The starting design is a 69-residue minibinder, modelled against a nicotinamide N-methyltransferase-like protein from Anura, the frogs and toads.

Target sequence: MDRSTRKHYHKHEIDSQDIYDTYFSASADKNLLDEVFIFPMKAVFNASKLGHIKGDTLIDISSSASIFHLLPICTYFKDITILEFNDACLKDLQKWLNKEPGAFDWSHASKIVAELEGCR

Starting binder: SDDRLQNRDGSRRVRVLSASLLPEVLRSSSDAFILRIPPPPPDGSPSSASVSIPGKDPDGRLIILFFSR

Predicted structure:
């Protein structure tokens, strides 16, 4: 019953809701958020300052049912294509794109990017 | 809200596709920037990560690889 709460990948398929709840939601464990949510956002943000992230098109192949990592760099691009390798992740991102009920909430990620931009 | 990604004036197009379409997407986007953030550690252990300075692959695409140890 609670196997997914002990080992988020122990199920025979990826469970995007368990991944979101464990690592990316605003109420996730702070240590996990620092490592797998905050740190990657800062890393992408800092990479954007090197002047190498340019062009019209971004292709994301992270396959995490997540969009937080795109927020620090999305303003550089006119076209963003997110490719998902897992059907459940694909459905969750489509739900988010279409603003359907139950879509994952990323507003806390947007707030962090705004703070990073203000801190310089 | 996440309006900066799905901007309100439509000047940015965001789409979500099956990865089975990757060859077609790459063919139509010869100078695309490619981003890959590795998945979280499966056991919740701490990881150290680094950001590689982007380089061009043979097709001219920039890749940022973010990995955990």
């Amino acid at each position: 019953m609670d196997r997914s709460t002990r080992k988020h990948y122990h199920k025979h398929e990826i469970d995007s809701q368990d991944i979101y709840d464990t690592y990316f939601s605003a109420s996730a464990d702070k240590n996990l958020l620092d490592e797998v949510f905050i740190f990657p956002m800062k890393a992408v943000f800092n990479a954007s300052k090197l002047g190498h992230i340019k062009g019209d098109t971004l292709i994301d192949i992270s396959s995490s049912a997540s969009i937080f990592h795109l927020l620090p760099i999305c303003t550089y691009f006119k076209d963003i294509t997110i490719l998902e390798f897992n059907d459940a992740c694909l459905k969750d991102l489509q739900k988010w794109l279409n603003k359907e009920p139950g879509a994952f909430d990323w507003s806390h990620a947007s707030k962090i990017v705004a703070e990073l931009e203000g801190c310089r | 809200s996440d309006d900066r990604l799905q901007n309100r004036d439509g000047s940015r197009r965001v789409r979500v596709l099956s990865a089975s379409l990757l060859p077609e997407v790459l063919r139509s986007s010869s100078d695309a920037f490619i981003l890959r953030i590795p998945p979280p550690p499966p056991d919740g252990s701490p990881s150290s990560a680094s950001v590689s300075i982007p380089g061009k692959d043979p097709d001219g695409r920039l890749i940022i690889l973010f990995f955990s140890r």

The binder attaches largely by pairing backbones. Its first strand, including R13, R15 and L17, runs along target K78 to E84, while F33 and L35 in its second strand pair with target T57 to I61. Near the binder's N-terminus, L5 rests among target I67, L70, L71, C74 and W96, and a proline-rich binder loop reaches target Y23 and F24.

Every structure and binding outcome here is computed, not measured. Each design is compared with the parent sequence, meaning the best so far, and substitutions always refer to the binder.

Is Q6R+V16I+F33M likely to hurt the interaction with the target?

Prediction: No, it probably stays about the same. R6 hydrogen-bonds to the backbone of target W96 but sits near the like charge of K99. I16 adds contact with target L90 and L97, and M33 trades target L58 for K54 while keeping the strand pairing. The starting sequence remains the parent.

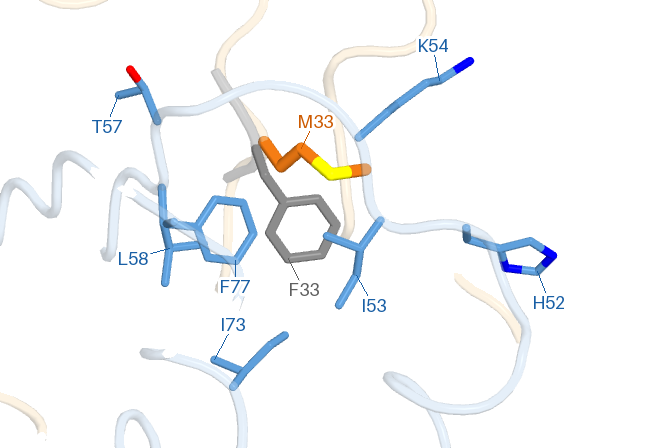
F33M beside target I53, K54, L58 and F77, with the old side chain in gray, the new one in orange and target residues in blue. Dashes in these pictures mark polar contacts in a single prediction; the discussion ignores those that don't recur across predictions.

Does S18R+F33M+P54F gain or lose affinity?

Prediction: It gains a great deal. At the end of the first strand, S18 only grazes the target, whereas the long, positive R18 forms a salt bridge with target D87 and lies against L90. M33 stays beside target I53 and F77, and position 54 has no lasting contact before or after. The arginine is the likeliest contributor, though it is not isolated. This design becomes the parent sequence.

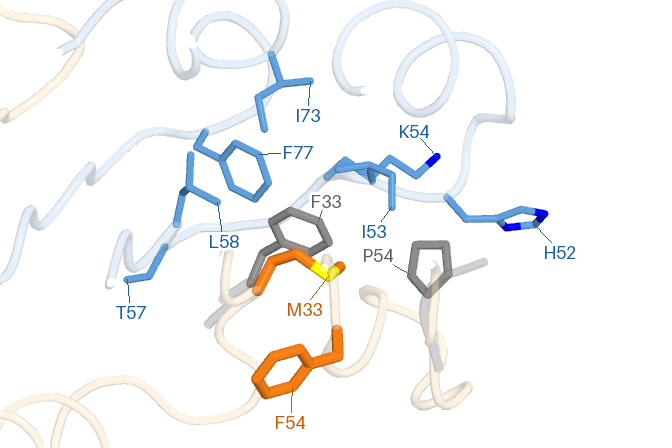
F33M and P54F, with target I53, L58 and F77 drawn.

Is L35F+P40Q an upgrade or a downgrade for binding?

Prediction: A large downgrade. L35 leans on target H69, and the phenylalanine keeps its backbone bonds while also reaching V44, L58, D60, L70 and I73. Q40 exchanges target Y23 for V36. The ring may crowd the site, or the loop may miss its rigid proline.

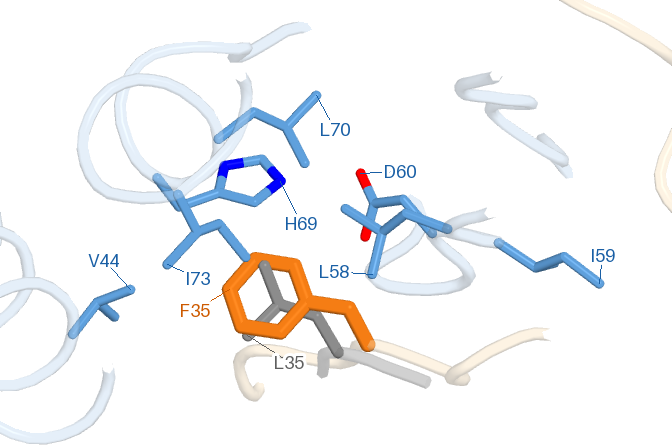
L35F among target V44, L58, H69, L70 and I73.

Which direction does affinity move with V51L+F67L?

Prediction: Sharply downward. V51 touches target P40 and A43, but L51 keeps only A43. F67 covers target A43 and A47, while the smaller L67 finds no stable partner. Poorer coverage of this nonpolar helix face is a plausible cause.

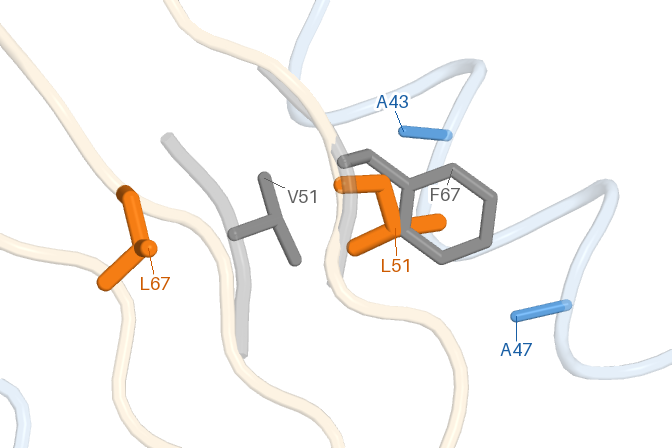
V51L and F67L near target A43 and A47, with the old binder laid onto the new pose.

Does S48P+I63M damage binding?

Prediction: It doesn't; binding is stable. Serine and proline at loop position 48 both just brush target E35, and M63 loosens the contact I63 makes with target H52. Both positions seem peripheral, and the parent is kept.

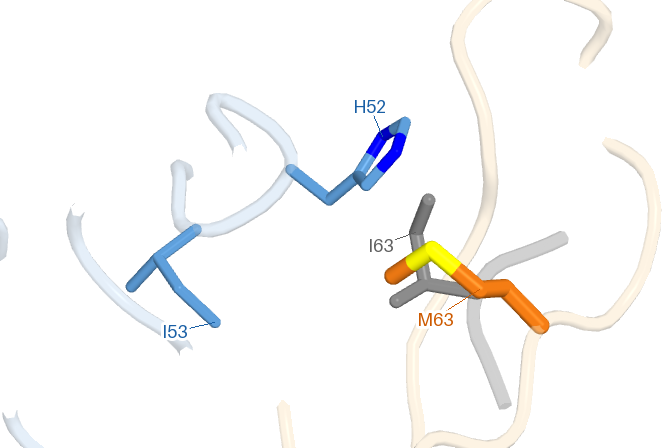
I63M next to target H52 and I53.

Would L5I+A19Y be likely to hurt the interaction?

Prediction: No, it probably changes little. I5 occupies the same hydrophobic patch as leucine, from target I67 to W96. Y19 keeps the alanine's backbone bond to target E84 and adds contact with I61 and L83, without evident benefit. The parent stands.

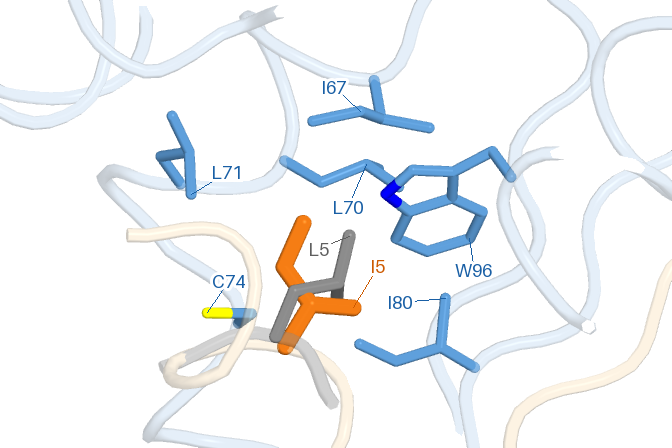
L5I amid target I67, L70, L71, C74 and W96.

Does the R36G+P42Y+R69Y variant gain affinity or lose it?

Prediction: It loses a great deal. The C-terminal R69 forms salt bridges with target D34 and E35, which neutral tyrosine gives up for a contact with V36. G36 has no side chain to lay against target I61, and may loosen the second strand. Y42 gains contact with target I19, apparently too little to compensate.

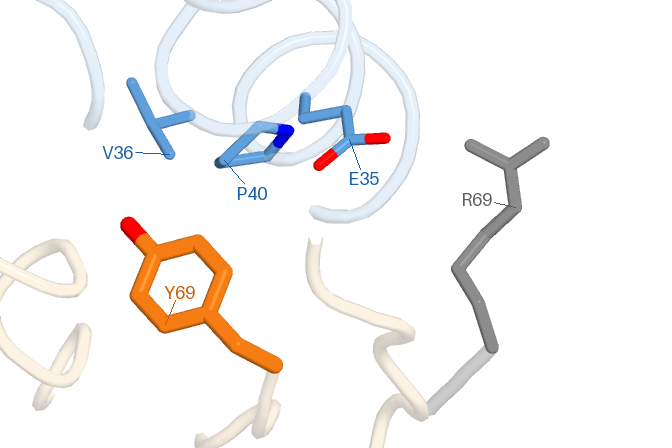
R69Y near target E35, V36 and P40, with the old binder laid onto the new pose.

For binding, is R18H+A19G+L65R an upgrade or a downgrade?

Prediction: A downgrade. H18 still touches target L90 but, being shorter and mostly uncharged, loses the salt bridge to D87. G19 gives up target F85, and R65 abandons the leucine's hydrophobic contacts with target L50 and I53. Any of these losses could contribute.

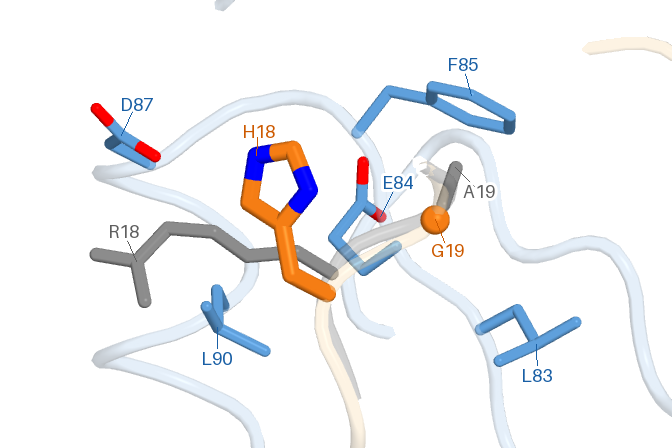
R18H and A19G beside target E84, F85, D87 and L90.

Which way does I53L+I64L move the affinity?

Prediction: Upward. In the binder's third strand, I53 touches the target's own I53, whereas L53 meets target I73. Position 64 has no consistent target contact in either form. Leucine's different branching may fit better, though the contacts do not settle which substitution helps. Both are carried into the new parent sequence.

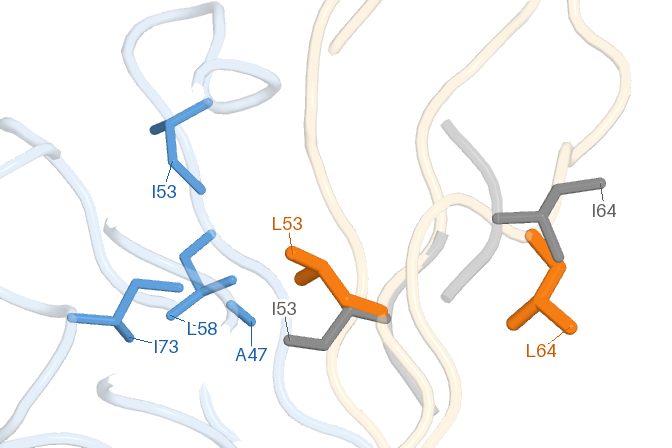
I53L and I64L, with target A47, I53, L58 and I73 drawn.

Does Q6I+L17G damage binding to the target?

Prediction: It does; binding suffers. I6 lies against target W96 and L97 but cannot make glutamine's hydrogen bond to the L97 backbone. G17 preserves the strand pairing yet loses leucine's contact with target T81 and L83, suggesting that backbone bonds alone may not suffice here.

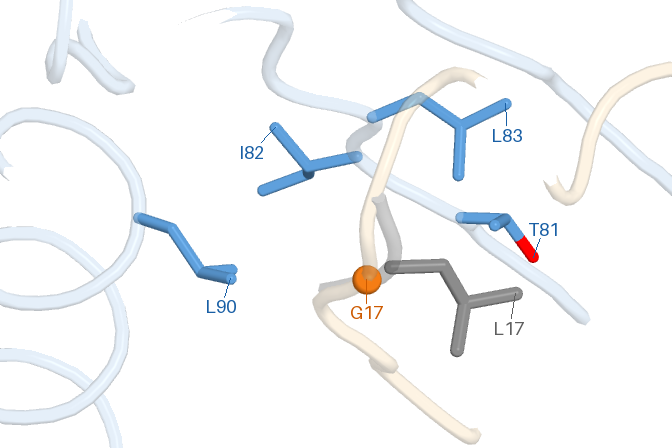
L17G alongside target T81, I82 and L83.

Is D2E+D31E+M33H likely to harm the interaction?

Prediction: Yes, it likely does. E2 gains hydrogen bonds to the backbone of target W106 and S107 but approaches the negative D105. E31 loosens the contact with target G55. H33 bonds to the backbone of target K54 and loses H52, placing a polar ring beside nonpolar I53 and F77. Charge repulsion or that mismatch may outweigh the new bonds.

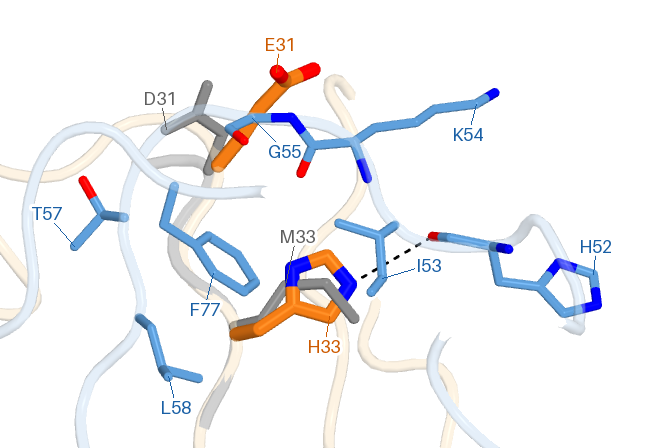
M33H and D31E near target H52, I53, K54, G55 and F77.

Is affinity gained or lost with R15L+M33Q+L35W?

Prediction: Much is lost. L15 still touches target T81 but cannot hydrogen-bond to it as arginine does. Q33 gives up target I53 and bonds to the backbone of H52 and K54. W35 reaches target I53 and L58, and as with phenylalanine, an aromatic here accompanies a steep fall.

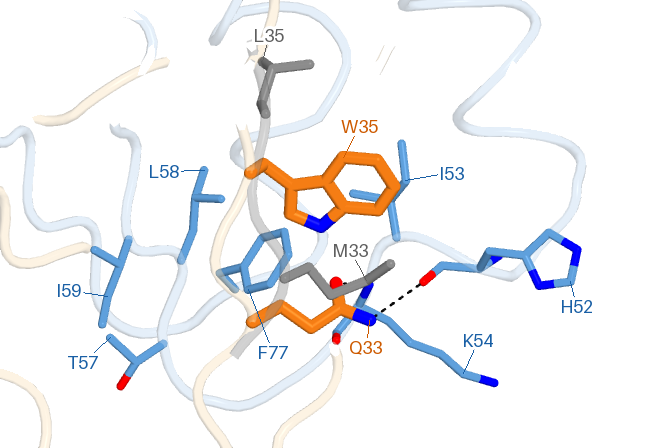
M33Q and L35W beside target H52, I53, K54, L58 and F77.

Is D2L+R18E+I37V an upgrade or a downgrade?

Prediction: A downgrade. L2 trades a backbone bond to target S110 for contact with L71, W96, W106 and S110, and V37 keeps the isoleucine's partners. E18 reverses the charge that pairs with target D87, and the lost salt bridge is the most natural suspect.

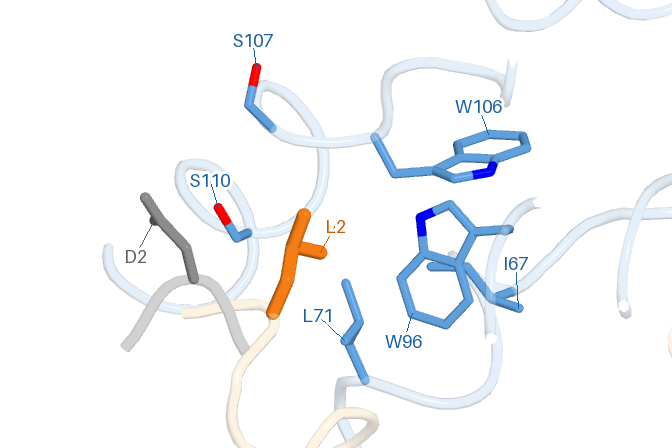
D2L among target L71, W96, W106 and S110.

Where does affinity go with D31N+L35I+S47R?

Prediction: Nowhere much; it stays put. N31 extends the backbone pairing to target D56 and T57, while position 47 remains at the fringe of target E35 and V36. I35 keeps its strand bonds and meets target V44, L58 and D60, so a side chain of leucine's size seems tolerated. The parent is unchanged.

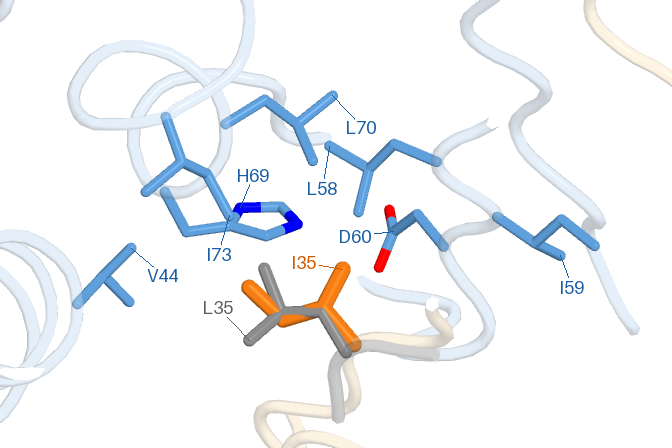
L35I near target V44, L58, I59 and D60.

Does R18S+M33F+I37K damage binding?

Prediction: It does; binding weakens. Returning to S18 removes the salt bridge with target D87, and returning to F33 drops target H52 and K54. K37 retains the isoleucine's contacts and adds target F68. Since F33M appeared earlier in a neutral design, the result points more toward R18, although the lysine may also matter.

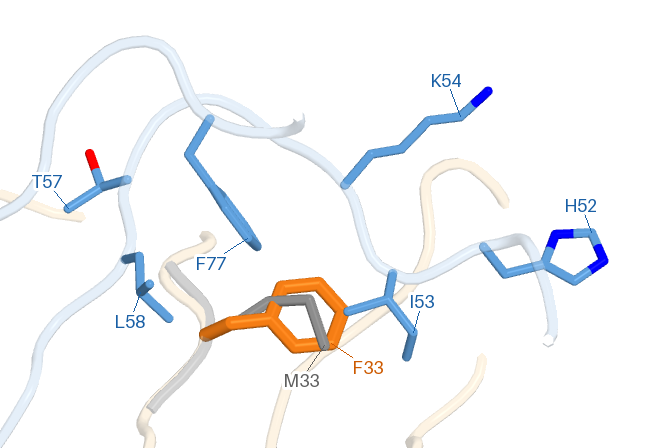
M33F beside target H52, I53, K54 and F77.

Is S29K+G44N likely to hurt the interaction?

Prediction: Yes, it likely hurts. S29 only skims target T57, while K29 rests against it and forms a salt bridge with D79. N44, like the glycine, makes only glancing contact. These local contacts don't explain the decline, though the loop may need glycine's flexibility.

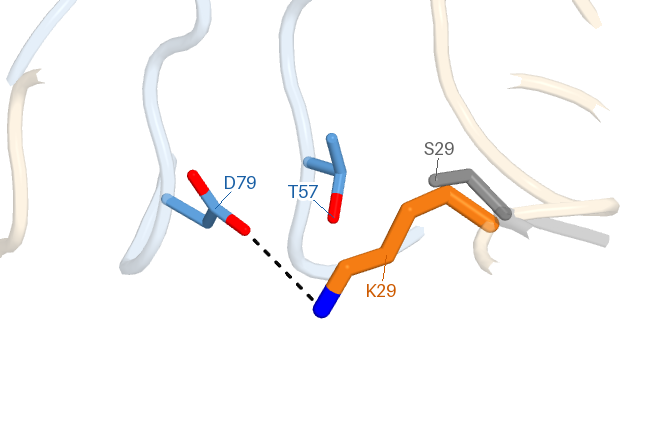
S29K with target T57 and D79.

Does L17K+S47D+S68F gain or lose affinity?

Prediction: It loses affinity. K17 keeps the backbone pairing and target T81 but, like glycine before it, loses L83. D47 and F68 remain marginal, near target E35 and F39 respectively. This fits a preference for a hydrophobic side chain at 17.

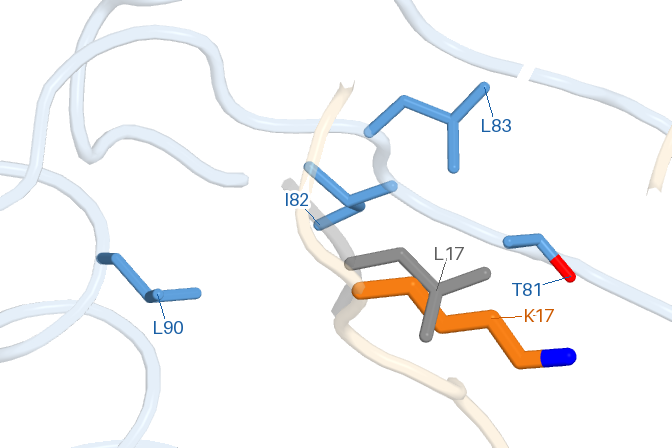
L17K alongside target T81, I82 and L83.

Would A32L+L35Y+S68F be an upgrade or a downgrade?

Prediction: A severe downgrade. L32 keeps target T57 but loses the alanine's contact with I59, and F68 settles against target A43. Y35 reaches target L58, H69, L70 and I73 and hydrogen-bonds to the H69 backbone. Every aromatic tried at 35 adds contacts in a much poorer design, which suggests excess bulk, although each arrives with other substitutions.

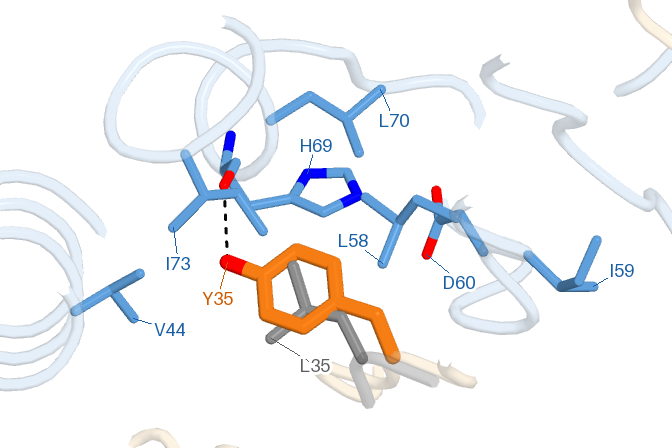
L35Y among target L58, H69, L70 and I73.

In which direction does R15Y+L53P move affinity?

Prediction: Steeply downward. Y15 holds the strand pairing but loses arginine's hydrogen bond and side-chain contact with target T81. P53 loses target I73, and because proline lacks a backbone NH, it may also disrupt the binder's third strand.

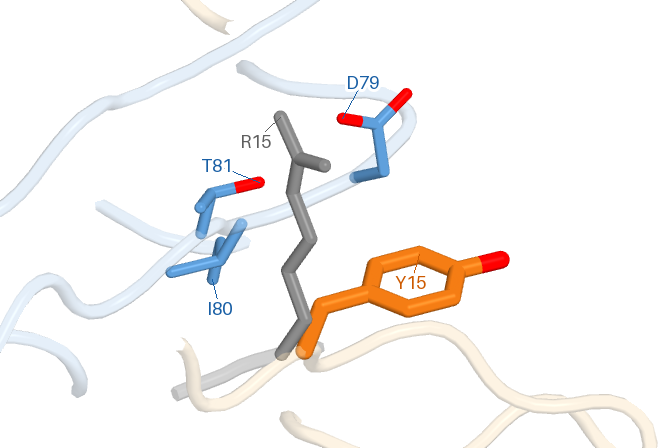
R15Y beside target D79, I80 and T81.

The best design overall is the starting sequence with S18R+F33M+I53L+P54F+I64L. It is predicted to bind far better than the start, with a confidently modelled interface.

Final binder: SDDRLQNRDGSRRVRVLRASLLPEVLRSSSDAMILRIPPPPPDGSPSSASVSLFGKDPDGRLILLFFSR

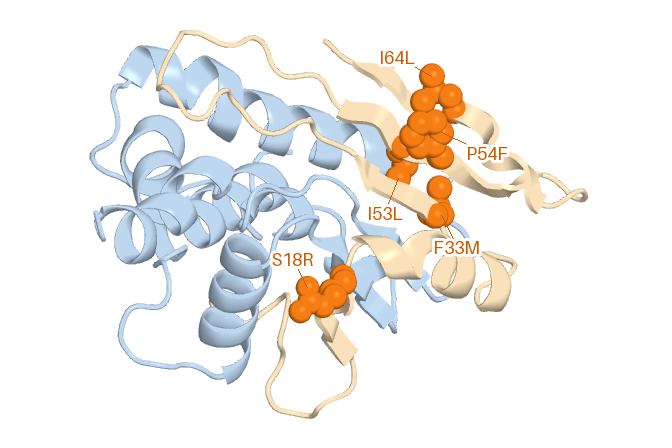
The final complex, with the target in pale blue, the binder in pale orange and side chains that differ from the start as orange spheres.

What does this target want from a binder? The predictions favor keeping both stretches of backbone pairing, along target K78 to E84 and T57 to I61, and supporting them with well-fitted side chains. Because substitutions come in groups, the preferences at individual positions are inferences.

On the binder's first strand, the models favor R18 facing target D87, leucine at 17 against T81 and L83, and R15 hydrogen-bonding to T81. On the second, they favor methionine at 33 near target I53 and F77, and leucine or isoleucine at 35. The binder's L5, or an isoleucine, suits the hydrophobic patch by target W96, and L53 suits target I73. Nonpolar residues such as the binder's V51 and its fourth-strand phenylalanines cover the helix bearing target A43 and A47.

The predictions argue against aromatics at binder position 35, polar replacements at 33, loss of the arginines at 15, 18 or 69, and glycine or proline in the strands. Extra contacts alone are a poor guide, since several designs add hydrogen bonds, a salt bridge or buried bulk and are still predicted to bind more weakly.